Designing a small protein binder for a Sphingomonadales DNA repair methyltransferase

The target was a methylated-DNA--[protein]-cysteine S-methyltransferase from Sphingomonadales, one of a family of proteins that repair DNA by transferring an alkyl group from a damaged base to one of their own cysteines.

Target sequence: MCAVPATARIETPIGMIELVAVGDALTSVRIFPETGNEWAHRQNSALECAVDQMRAYFAGQRKFFDLPLESAASQEAHQMRCAIAAIPFGETATYGAVAQRVGTIPRAIGQACKINPFPIIIPCHRVISSSGREYYSAGAGPETKAWLIDFEAVHSHGIRTRLL

The site consisted of a loop with several charged residues, the face of a neighboring helix and the loop that follows it. The starting design was an 86-residue minibinder.

Starting sequence: SAKIKINEYPYSVIVDGNGLAEVSDGRRIQVVPEKMKLSEEEAEEIRRSMEKRLEEMKEKAPSLTDENVEEILKALDELLEKAKKQ

The two are predicted to dock like this:
């Protein structure tokens, strides 16, 4: 018997975010830059938890996620996922710095970011190029990445400012 | 500063007394990044979640014993206290 997917689409400042869970784990997050109506299909407690945490993140009330995710395909992919997750909310790290932490090459980190099934939750938007050119495979691409980095800077504990 | 590292894929535990904690059972990933400032409530949520993961992993990962889980939790408590004061 195959577990049946549960899906939610929620409206956020970066567009519609689709979250999918199967059984007791999230299997994908996708960012669609267009606006639309929110909806959910099938009840699932992992999905509900993911929706709640994602809403809290965009409200500036949550800086890290604690969610069950579908396992990475290999130990190496898992290690890269953890290294990316170690970049704090409101901070960034270069592909090279993340690669050094894992013991791999920057191209491998770039590939892990490109195929990341859980953008935002596994914060590949925090991994940046040392050359100034940015890449992002989710949402509206580099514009979505820039928005997320700026959003986190504004809401970081280390940046307490009174803005207009 | 003490560094605790256990790696029995899919299980990993790292607690570095300089400010990094990572606990993973291959599905749930919880990381306290270096230099992250935490509220009391955030630190308590992390502590509870990581303790729960460690107890569950102890049943499945032979390298996790009662003794080293207790050692890990002590190191985590020190790290979380520092993160609350940043």
């Amino acid at each position: 018997m195959c577990a049946v997917p549960a899906t939610a689409r929620i409206e956020t400042p970066i567009g519609m975010i689709e979250l999918v869970a199967v059984g007791d784990a999230l299997t994908s997050v996708r960012i669609f830059p267009e606006t639309g109506n929110e909806w959910a299909h099938r009840q699932n407690s992992a999905l509900e938890c993911a929706v709640d945490q994602m809403r809290a993140y965009f409200a500036g009330q949550r800086k890290f996620f604690d969610l069950p995710l579908e396992s990475a395909a290999s130990q190496e992919a898992h290690q890269m996922r953890c290294a990316i997750a170690a970049i704090p909310f409101g901070e960034t790290a270069t592909y090279g710095a993340v690669a050094q932490r894992v013991g791999t090459i920057p191209r491998a980190i770039g590939q892990a970011c490109k195929i990341n099934p859980f953008p935002i939750i596994i914060p590949c938007h925090r991994v940046i190029s040392s050359s100034g050119r940015e890449y992002y495979s989710a949402g509206a691409g580099p514009e979505t990445k820039a928005w997320l980095i700026d959003f986190e800077a504004v809401h970081s504990h280390g940046i307490r400012t009174r803005l207009l | 500063s003490a560094k605790i590292k256990i790696n029995e894929y899919p299980y990993s535990v790292i607690v570095d007394g300089n400010g990094l904690a990572e606990v993973s059972d291959g599905r749930r990933i919880q990381v306290v990044p270096e230099k992250m400032k935490l509220s009391e409530e955030e630190a308590e949520e992390i502590r509870r979640s990581m303790e729960k993961r460690l107890e569950e992993m102890k049943e499945k990962a032979p390298s996790l014993t009662d003794e080293n889980v207790e050692e890990i939790l002590k190191a985590l408590d020190e790290l979380l206290e520092k993160a609350k004061k940043q």

Every structure and binding outcome described here was predicted by computer, and none was measured.

In the starting model, the binder's Arg27 and Arg28 formed salt bridges with the target's Asp24 and Asp66, respectively. Binder residues Ile29, Val31 and Pro33 ran along one strand, covering the target from His78 to Pro88, while a binder helix lay against the target's Arg62, Phe64 and Asp66. Each variant was made from the best design so far and compared with it.

Variant 1. Changing the binder's arginine 28 to lysine and proline 33 to lysine was predicted to impair binding severely. Besides pairing with Asp66, Arg28 had rested on the target's Leu67 and Pro68, and Pro33 had touched its Ala86 and Pro88. The variant could not be placed reliably on the target. Lysine keeps arginine's charge but lacks its flat, hydrogen-bonding guanidinium group, and it is much longer than proline, so either replacement could have been responsible.

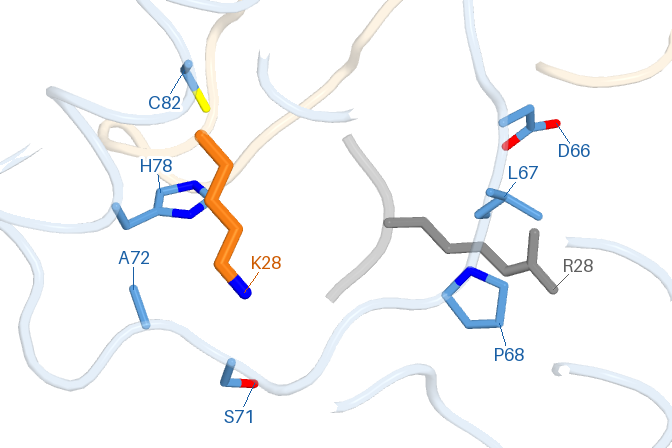
Arginine 28 to lysine, with the variant laid onto the earlier pose near target Asp66, Leu67 and Pro68; the old side chain is gray, the new one orange and the target's residues blue. The close-ups each come from a single predicted structure, whose polar contacts are dashed; the text follows the consensus of the predictions, so the two can differ.

Variant 2. Tyrosine 9 to phenylalanine, paired with arginine 27 to tryptophan, was also predicted to impair binding greatly. The binder's Tyr9 had lain against the target's Gln75 and His78, while Arg27 had supplemented its salt bridge with a backbone hydrogen bond to the target's Leu69. No dependable complex emerged. Losing the charge at 27 seems a bigger change than losing a hydroxyl at 9, but the two were not separated.

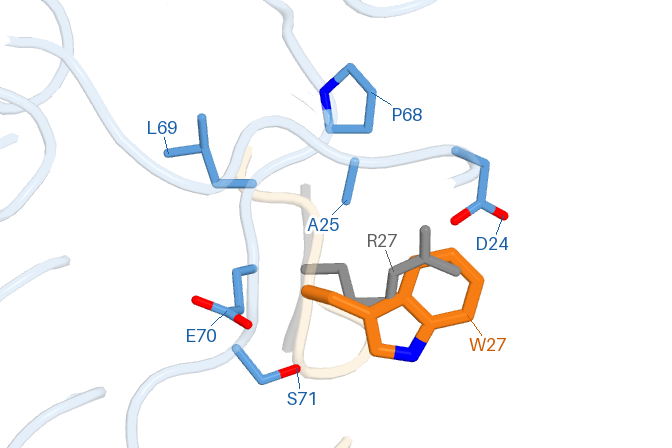
Arginine 27 to tryptophan, near target Asp24, Pro68 and Leu69.

Variant 3. Glutamate 22 to arginine and proline 33 to aspartate together were predicted to improve binding greatly. Arg22 lay against the target's Cys82, as the glutamate had, and Asp33 kept the contact with Pro88 but not Ala86. The binder's Leu20 now reached Ala86, and its Ile29 reached Ala85. Neither new charge formed a salt bridge with the target, so the gain may have come from a closer fit along the helix. Both replacements were carried forward.

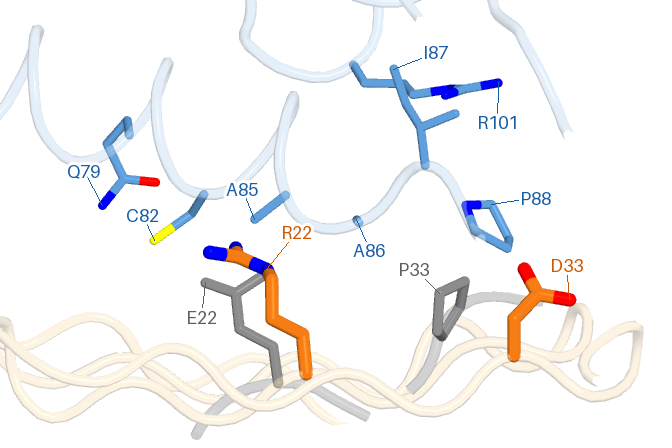
Proline 33 to aspartate and glutamate 22 to arginine, with target Cys82, Ala85, Ala86 and Pro88.

Variant 4. Replacing alanine 21 with isoleucine was predicted to leave binding essentially unchanged. Neither residue made a lasting contact with the target. Adjacent side chains on a strand point in opposite directions, so with the binder's Leu20 and Arg22 facing the target, the added bulk probably pointed away. Alanine was retained.

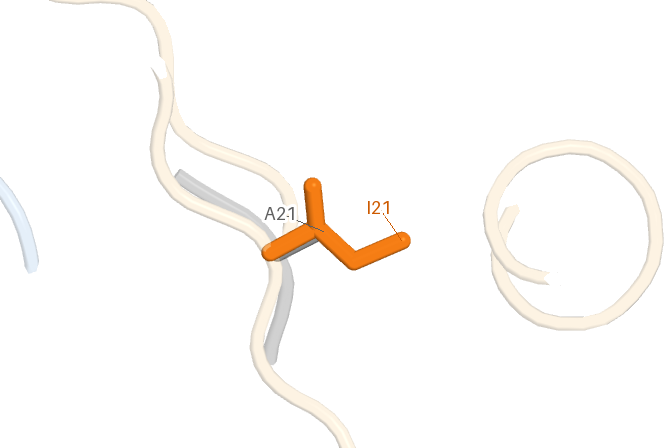
Alanine 21 to isoleucine, with no target residue close enough to be drawn.

Variant 5. The combination of arginine 27 to tyrosine and methionine 36 to isoleucine was predicted to impair binding sharply. In the best design so far, Arg27 gripped both the side chain and the backbone of the target's Asp24, and Met36 leaned on its Phe64. The variant had no trustworthy bound position. Tyrosine cannot make a salt bridge, and branched isoleucine is less pliable than methionine; either could have mattered.

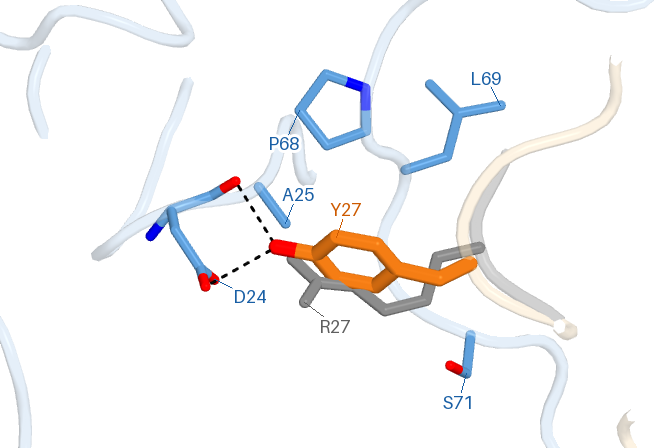
Arginine 27 to tyrosine, near target Asp24, Ala25 and Leu69.

Variant 6. On its own, aspartate 33 to lysine was predicted to impair binding severely. Asp33 had sat against the target's Pro88, whereas with lysine the binder's placement became uncertain. Since proline and aspartate had both been accommodated, lysine's length or positive charge was probably the trouble. This replacement might therefore have been enough to account for variant 1.

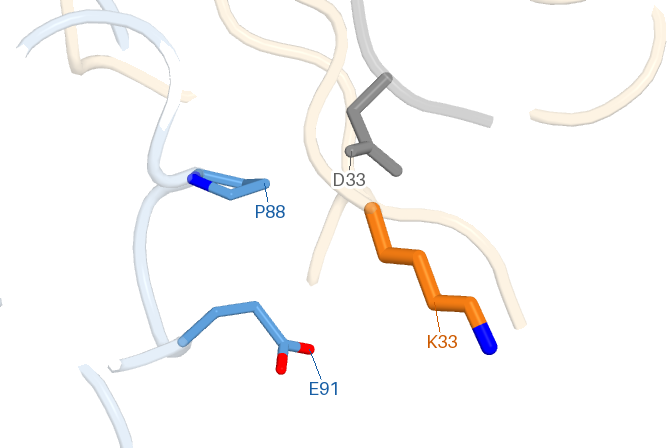
Aspartate 33 to lysine, with the variant laid onto the earlier pose near target Pro88 and Glu91.

Variant 7. Arginine 27 to lysine with arginine 28 to glutamate was predicted to impair binding heavily. Each arginine had paired with a target aspartate and hydrogen-bonded to its backbone, and without them no convincing complex was found. Glutamate would bring a negative charge toward the target's Asp66, while lysine might not reproduce arginine's hold on Asp24.

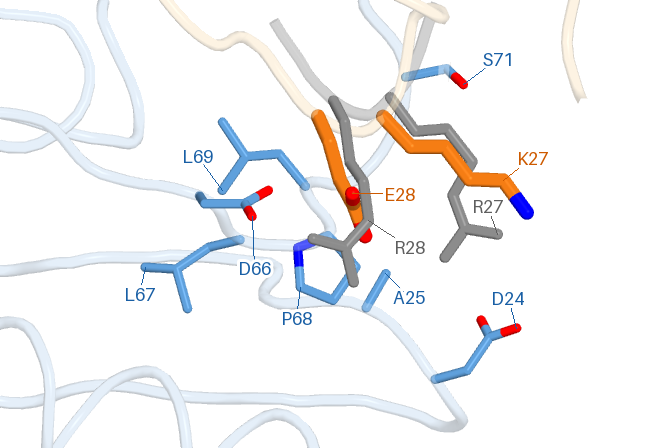
Arginine 27 to lysine and arginine 28 to glutamate, near target Asp24, Asp66 and Leu69.

Variant 8. Leucine 20 to lysine and arginine 28 to alanine were predicted to impair binding by a wide margin. Leu20 had covered the target's Ala86, and Arg28 had spanned Asp66 to Pro68. The variant's binding mode was unresolved. A charged group beside a nonpolar alanine and the removal of most of the arginine were both plausible causes.

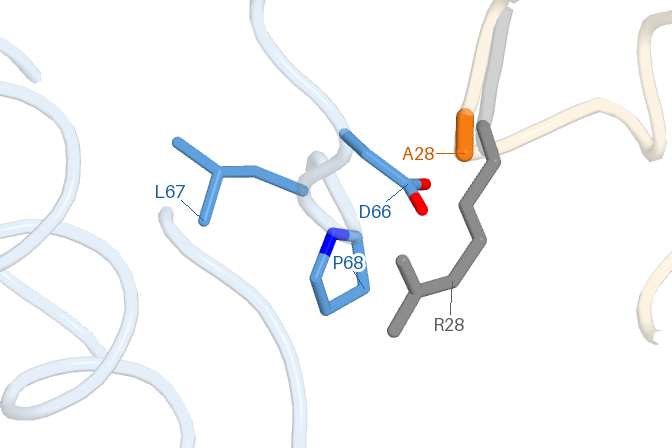
Arginine 28 to alanine, near target Asp66, Leu67 and Pro68.

Variant 9. The single replacement of lysine 35 with tyrosine was predicted to impair binding greatly. This loop lysine had only grazed the target's Glu91, yet the variant could not be docked with confidence. Attraction between the two charges may have helped, but so faint a contact does not explain so large an effect.

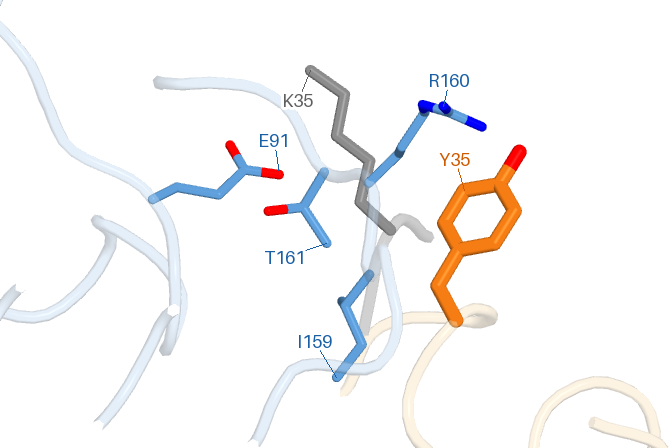
Lysine 35 to tyrosine, near target Glu91, Ile159 and Arg160.

Variant 10. Changing arginine 28 to glutamine and serine 49 to asparagine was predicted to impair binding severely. Both original residues had hydrogen-bonded to the target's Asp66, one from a binder loop and the other from a helix. No reliable arrangement was obtained afterward. Amides can donate hydrogen bonds, but glutamine lacks arginine's charge and asparagine needs more room than serine, so the pair may have fitted the aspartate poorly.

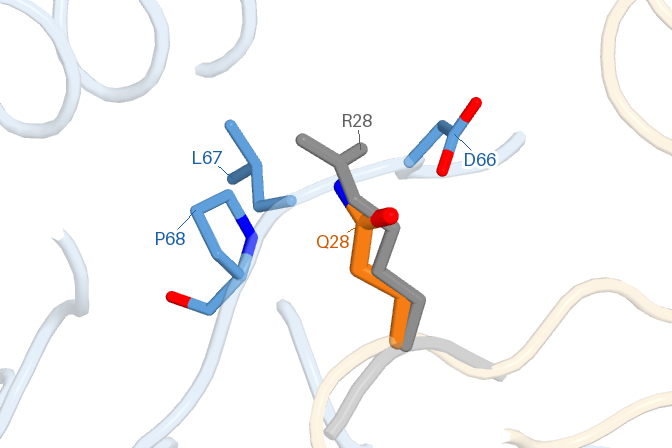
Arginine 28 to glutamine, near target Asp66, Leu67 and Pro68.

Variant 11. Aspartate 33 to asparagine, together with lysine 37 to asparagine, was predicted to improve binding. Asn33 stayed against the target's Pro88, showing that the contact did not need a negative charge. Lys37 had touched the target's Ser156 and hydrogen-bonded to its backbone; Asn37 instead used its own backbone to bond to the target's Lys63. The binder's Glu42 also gained a salt bridge with Lys63. Removing a positive charge near that lysine may have helped, though neither replacement was tested alone. Both were kept.

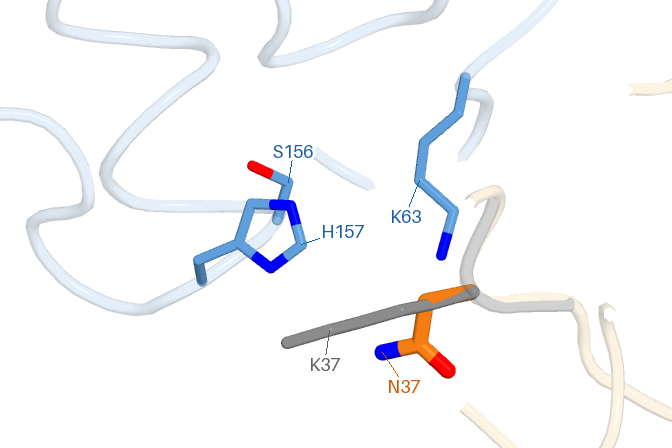
Lysine 37 to asparagine, with target Lys63, Ser156 and His157.

Variant 12. Proline 10 to glycine was predicted to impair binding. Pro10 had merely brushed the target's His78, and glycine made only faint contact with His78 and Gln75. The binder's Asn7 gained a hydrogen bond to Gln75, but Tyr9 no longer rested on that residue. Proline's rigid ring may have served mainly to hold the loop so that the tyrosine met the helix.

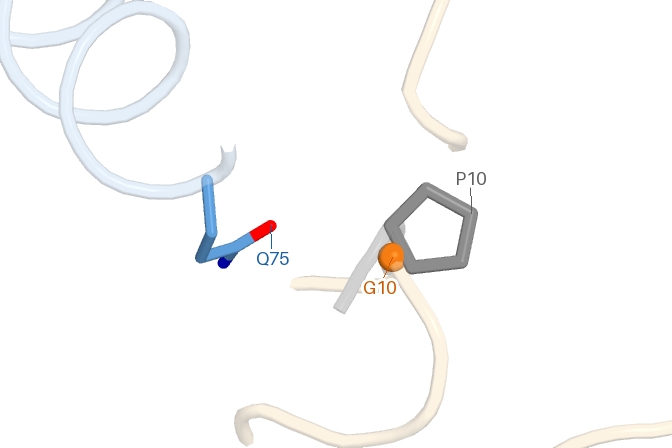
Proline 10 to glycine, near target Gln75.

Variant 13. With arginine 27 changed to lysine and isoleucine 29 to proline, binding was predicted to be greatly impaired. Arg27 had held the target's Asp24, and Ile29 had nestled against its Arg81, Cys82 and Ala85. The modelled complex was no longer credible. Proline lacks a backbone NH and often distorts strands, but Lys27 had also appeared in variant 7, so the cause remained ambiguous.

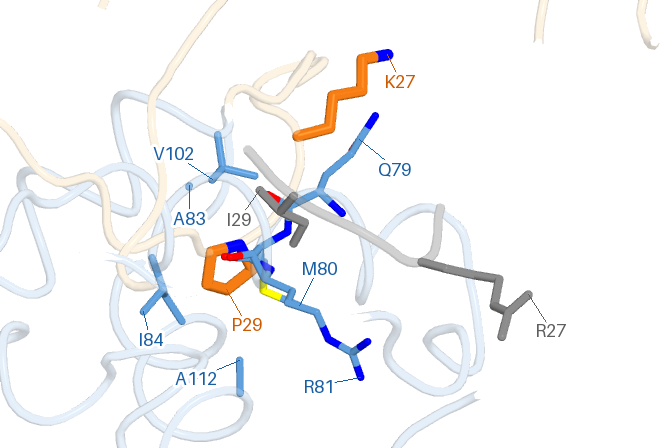
Isoleucine 29 to proline and arginine 27 to lysine, with the variant laid onto the earlier pose near target Gln79, Met80, Arg81 and Ile84.

Variant 14. Shortening glutamine 30 to asparagine was predicted to improve binding. Gln30 had both pressed against and hydrogen-bonded to the target's Asp66; Asn30 kept just the hydrogen bond. The binder's Glu42 gained a bond to the backbone of the target's Lys63. The shorter amide may have let the binder settle more favorably against this loop, even though its Met36 drew away from Phe64 and its Glu45 came close to the like-charged Asp66. This became the best design so far.

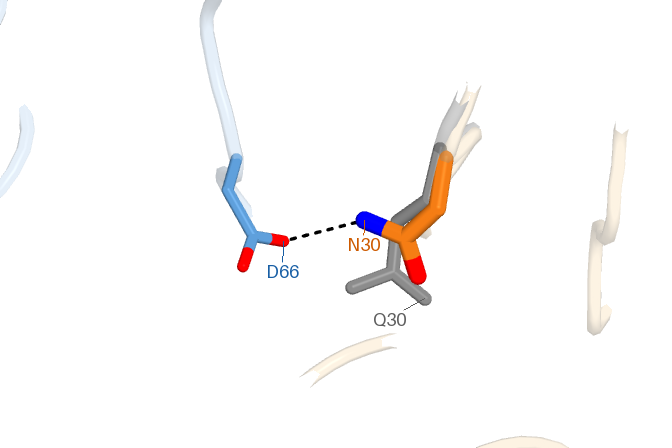
Glutamine 30 to asparagine, beside target Asp66.

Variant 15. Methionine 36 to isoleucine and arginine 53 to alanine were predicted to impair binding sharply. Met36 had only skimmed the target's Lys63, Phe64 and Pro88, and Arg53 its Asp66, yet the variant found no well-defined position. Those light contacts hardly explain the result, although Arg53 may have offset the negative charge gathered around Asp66.

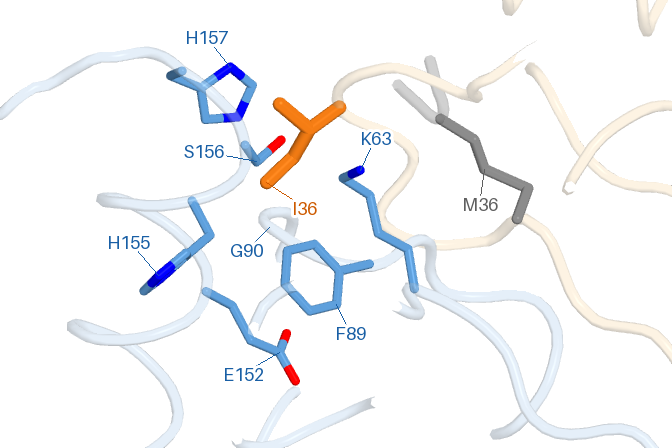
Methionine 36 to isoleucine, with the variant laid onto the earlier pose near target Lys63, Phe89 and Ser156.

Variant 16. Asparagine 7 to leucine plus methionine 36 to leucine was predicted to impair binding greatly. Leu7 lost asparagine's slight contact with the target's Gln75 and Gln79, while Leu36 settled on its Pro88 and Phe89. The binder's Leu38 also reached Phe64, and its Arg22 bonded to the backbone of Cys82. However, Tyr9 left the target's His78, and Arg27 lost its backbone bond to Leu69. The new contacts seem to have come at the expense of more valuable ones.

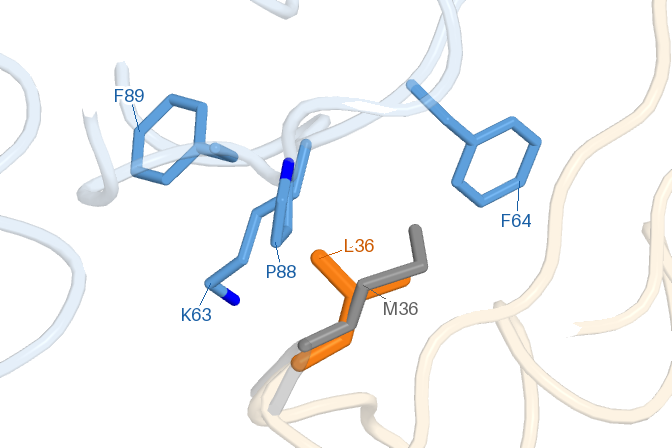
Methionine 36 to leucine, with target Lys63, Phe64, Pro88 and Phe89.

Variant 17. Proline 10 to alanine with arginine 22 to serine was predicted to impair binding. Ala10 gained a backbone hydrogen bond to the target's His78, but the short Ser22 lost arginine's contact with Cys82. The binder's Tyr9 gave up its packing on Gln75 and His78 while gaining a backbone bond to Gln75, and Met36 returned to Phe64. As in variant 12, removal of the proline coincided with poorer tyrosine packing, though the serine may have contributed to the outcome.

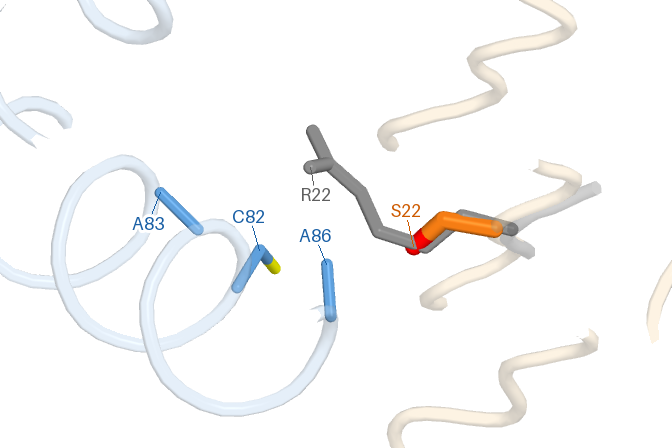
Arginine 22 to serine, near target Cys82, Ala83 and Ala86.

The best design overall was variant 14, which differed from the start by glutamate 22 to arginine, glutamine 30 to asparagine, proline 33 to asparagine and lysine 37 to asparagine. It was predicted to bind far better than the starting design, and its interface was modelled with confidence.

Final sequence: SAKIKINEYPYSVIVDGNGLARVSDGRRINVVNEKMNLSEEEAEEIRRSMEKRLEEMKEKAPSLTDENVEEILKALDELLEKAKKQ

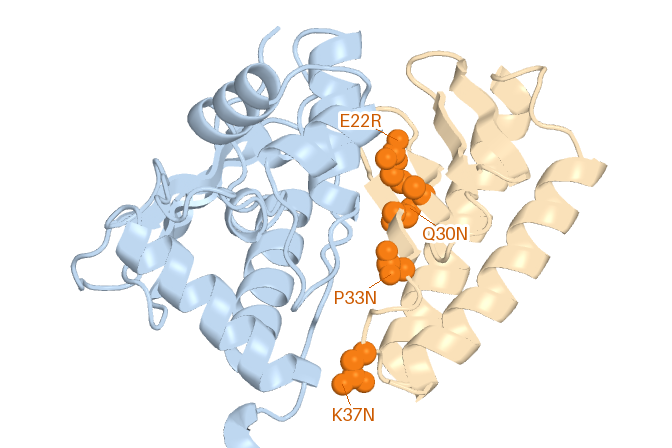
The whole final complex, with the target pale blue, the binder pale orange and the side chains that differ from the start shown as orange spheres.

For this target, the predictions favored binder arginines at 27 and 28, engaging the target's Asp24 and Asp66 and the adjoining backbone. Every variant that altered either fared far worse, although each also carried a second replacement. The target's Asp66 was further served by small hydrogen-bonding side chains, Asn30 and Ser49. Its Arg62 and Lys63 paired with the binder's Glu45 and Glu42, and its Phe64 lay against those residues and Ile46.

Along the target helix, the favored design placed nonpolar Leu20, Ile29 and Val31 against the stretch from His78 to Ala86, with a long side chain at 22 reaching Cys82. The binder's Ser24 hydrogen-bonded to His78, and Tyr9, apparently braced by Pro10, covered Gln75 and His78. Compact asparagines suited position 33, beside the target's Pro88, and position 37, which in the final model bonded to both Lys63 and Ser156.

The clearest choices to avoid were lysine at 33, tyrosine at 35 and glycine at 10, each predicted to impair binding on its own. Isoleucine and leucine at 36 appeared only in poorly faring pairs, and extra bulk at 21 brought nothing. Overall, the predictions favored preserving the charged anchors and the helix packing while making modest polar adjustments around them.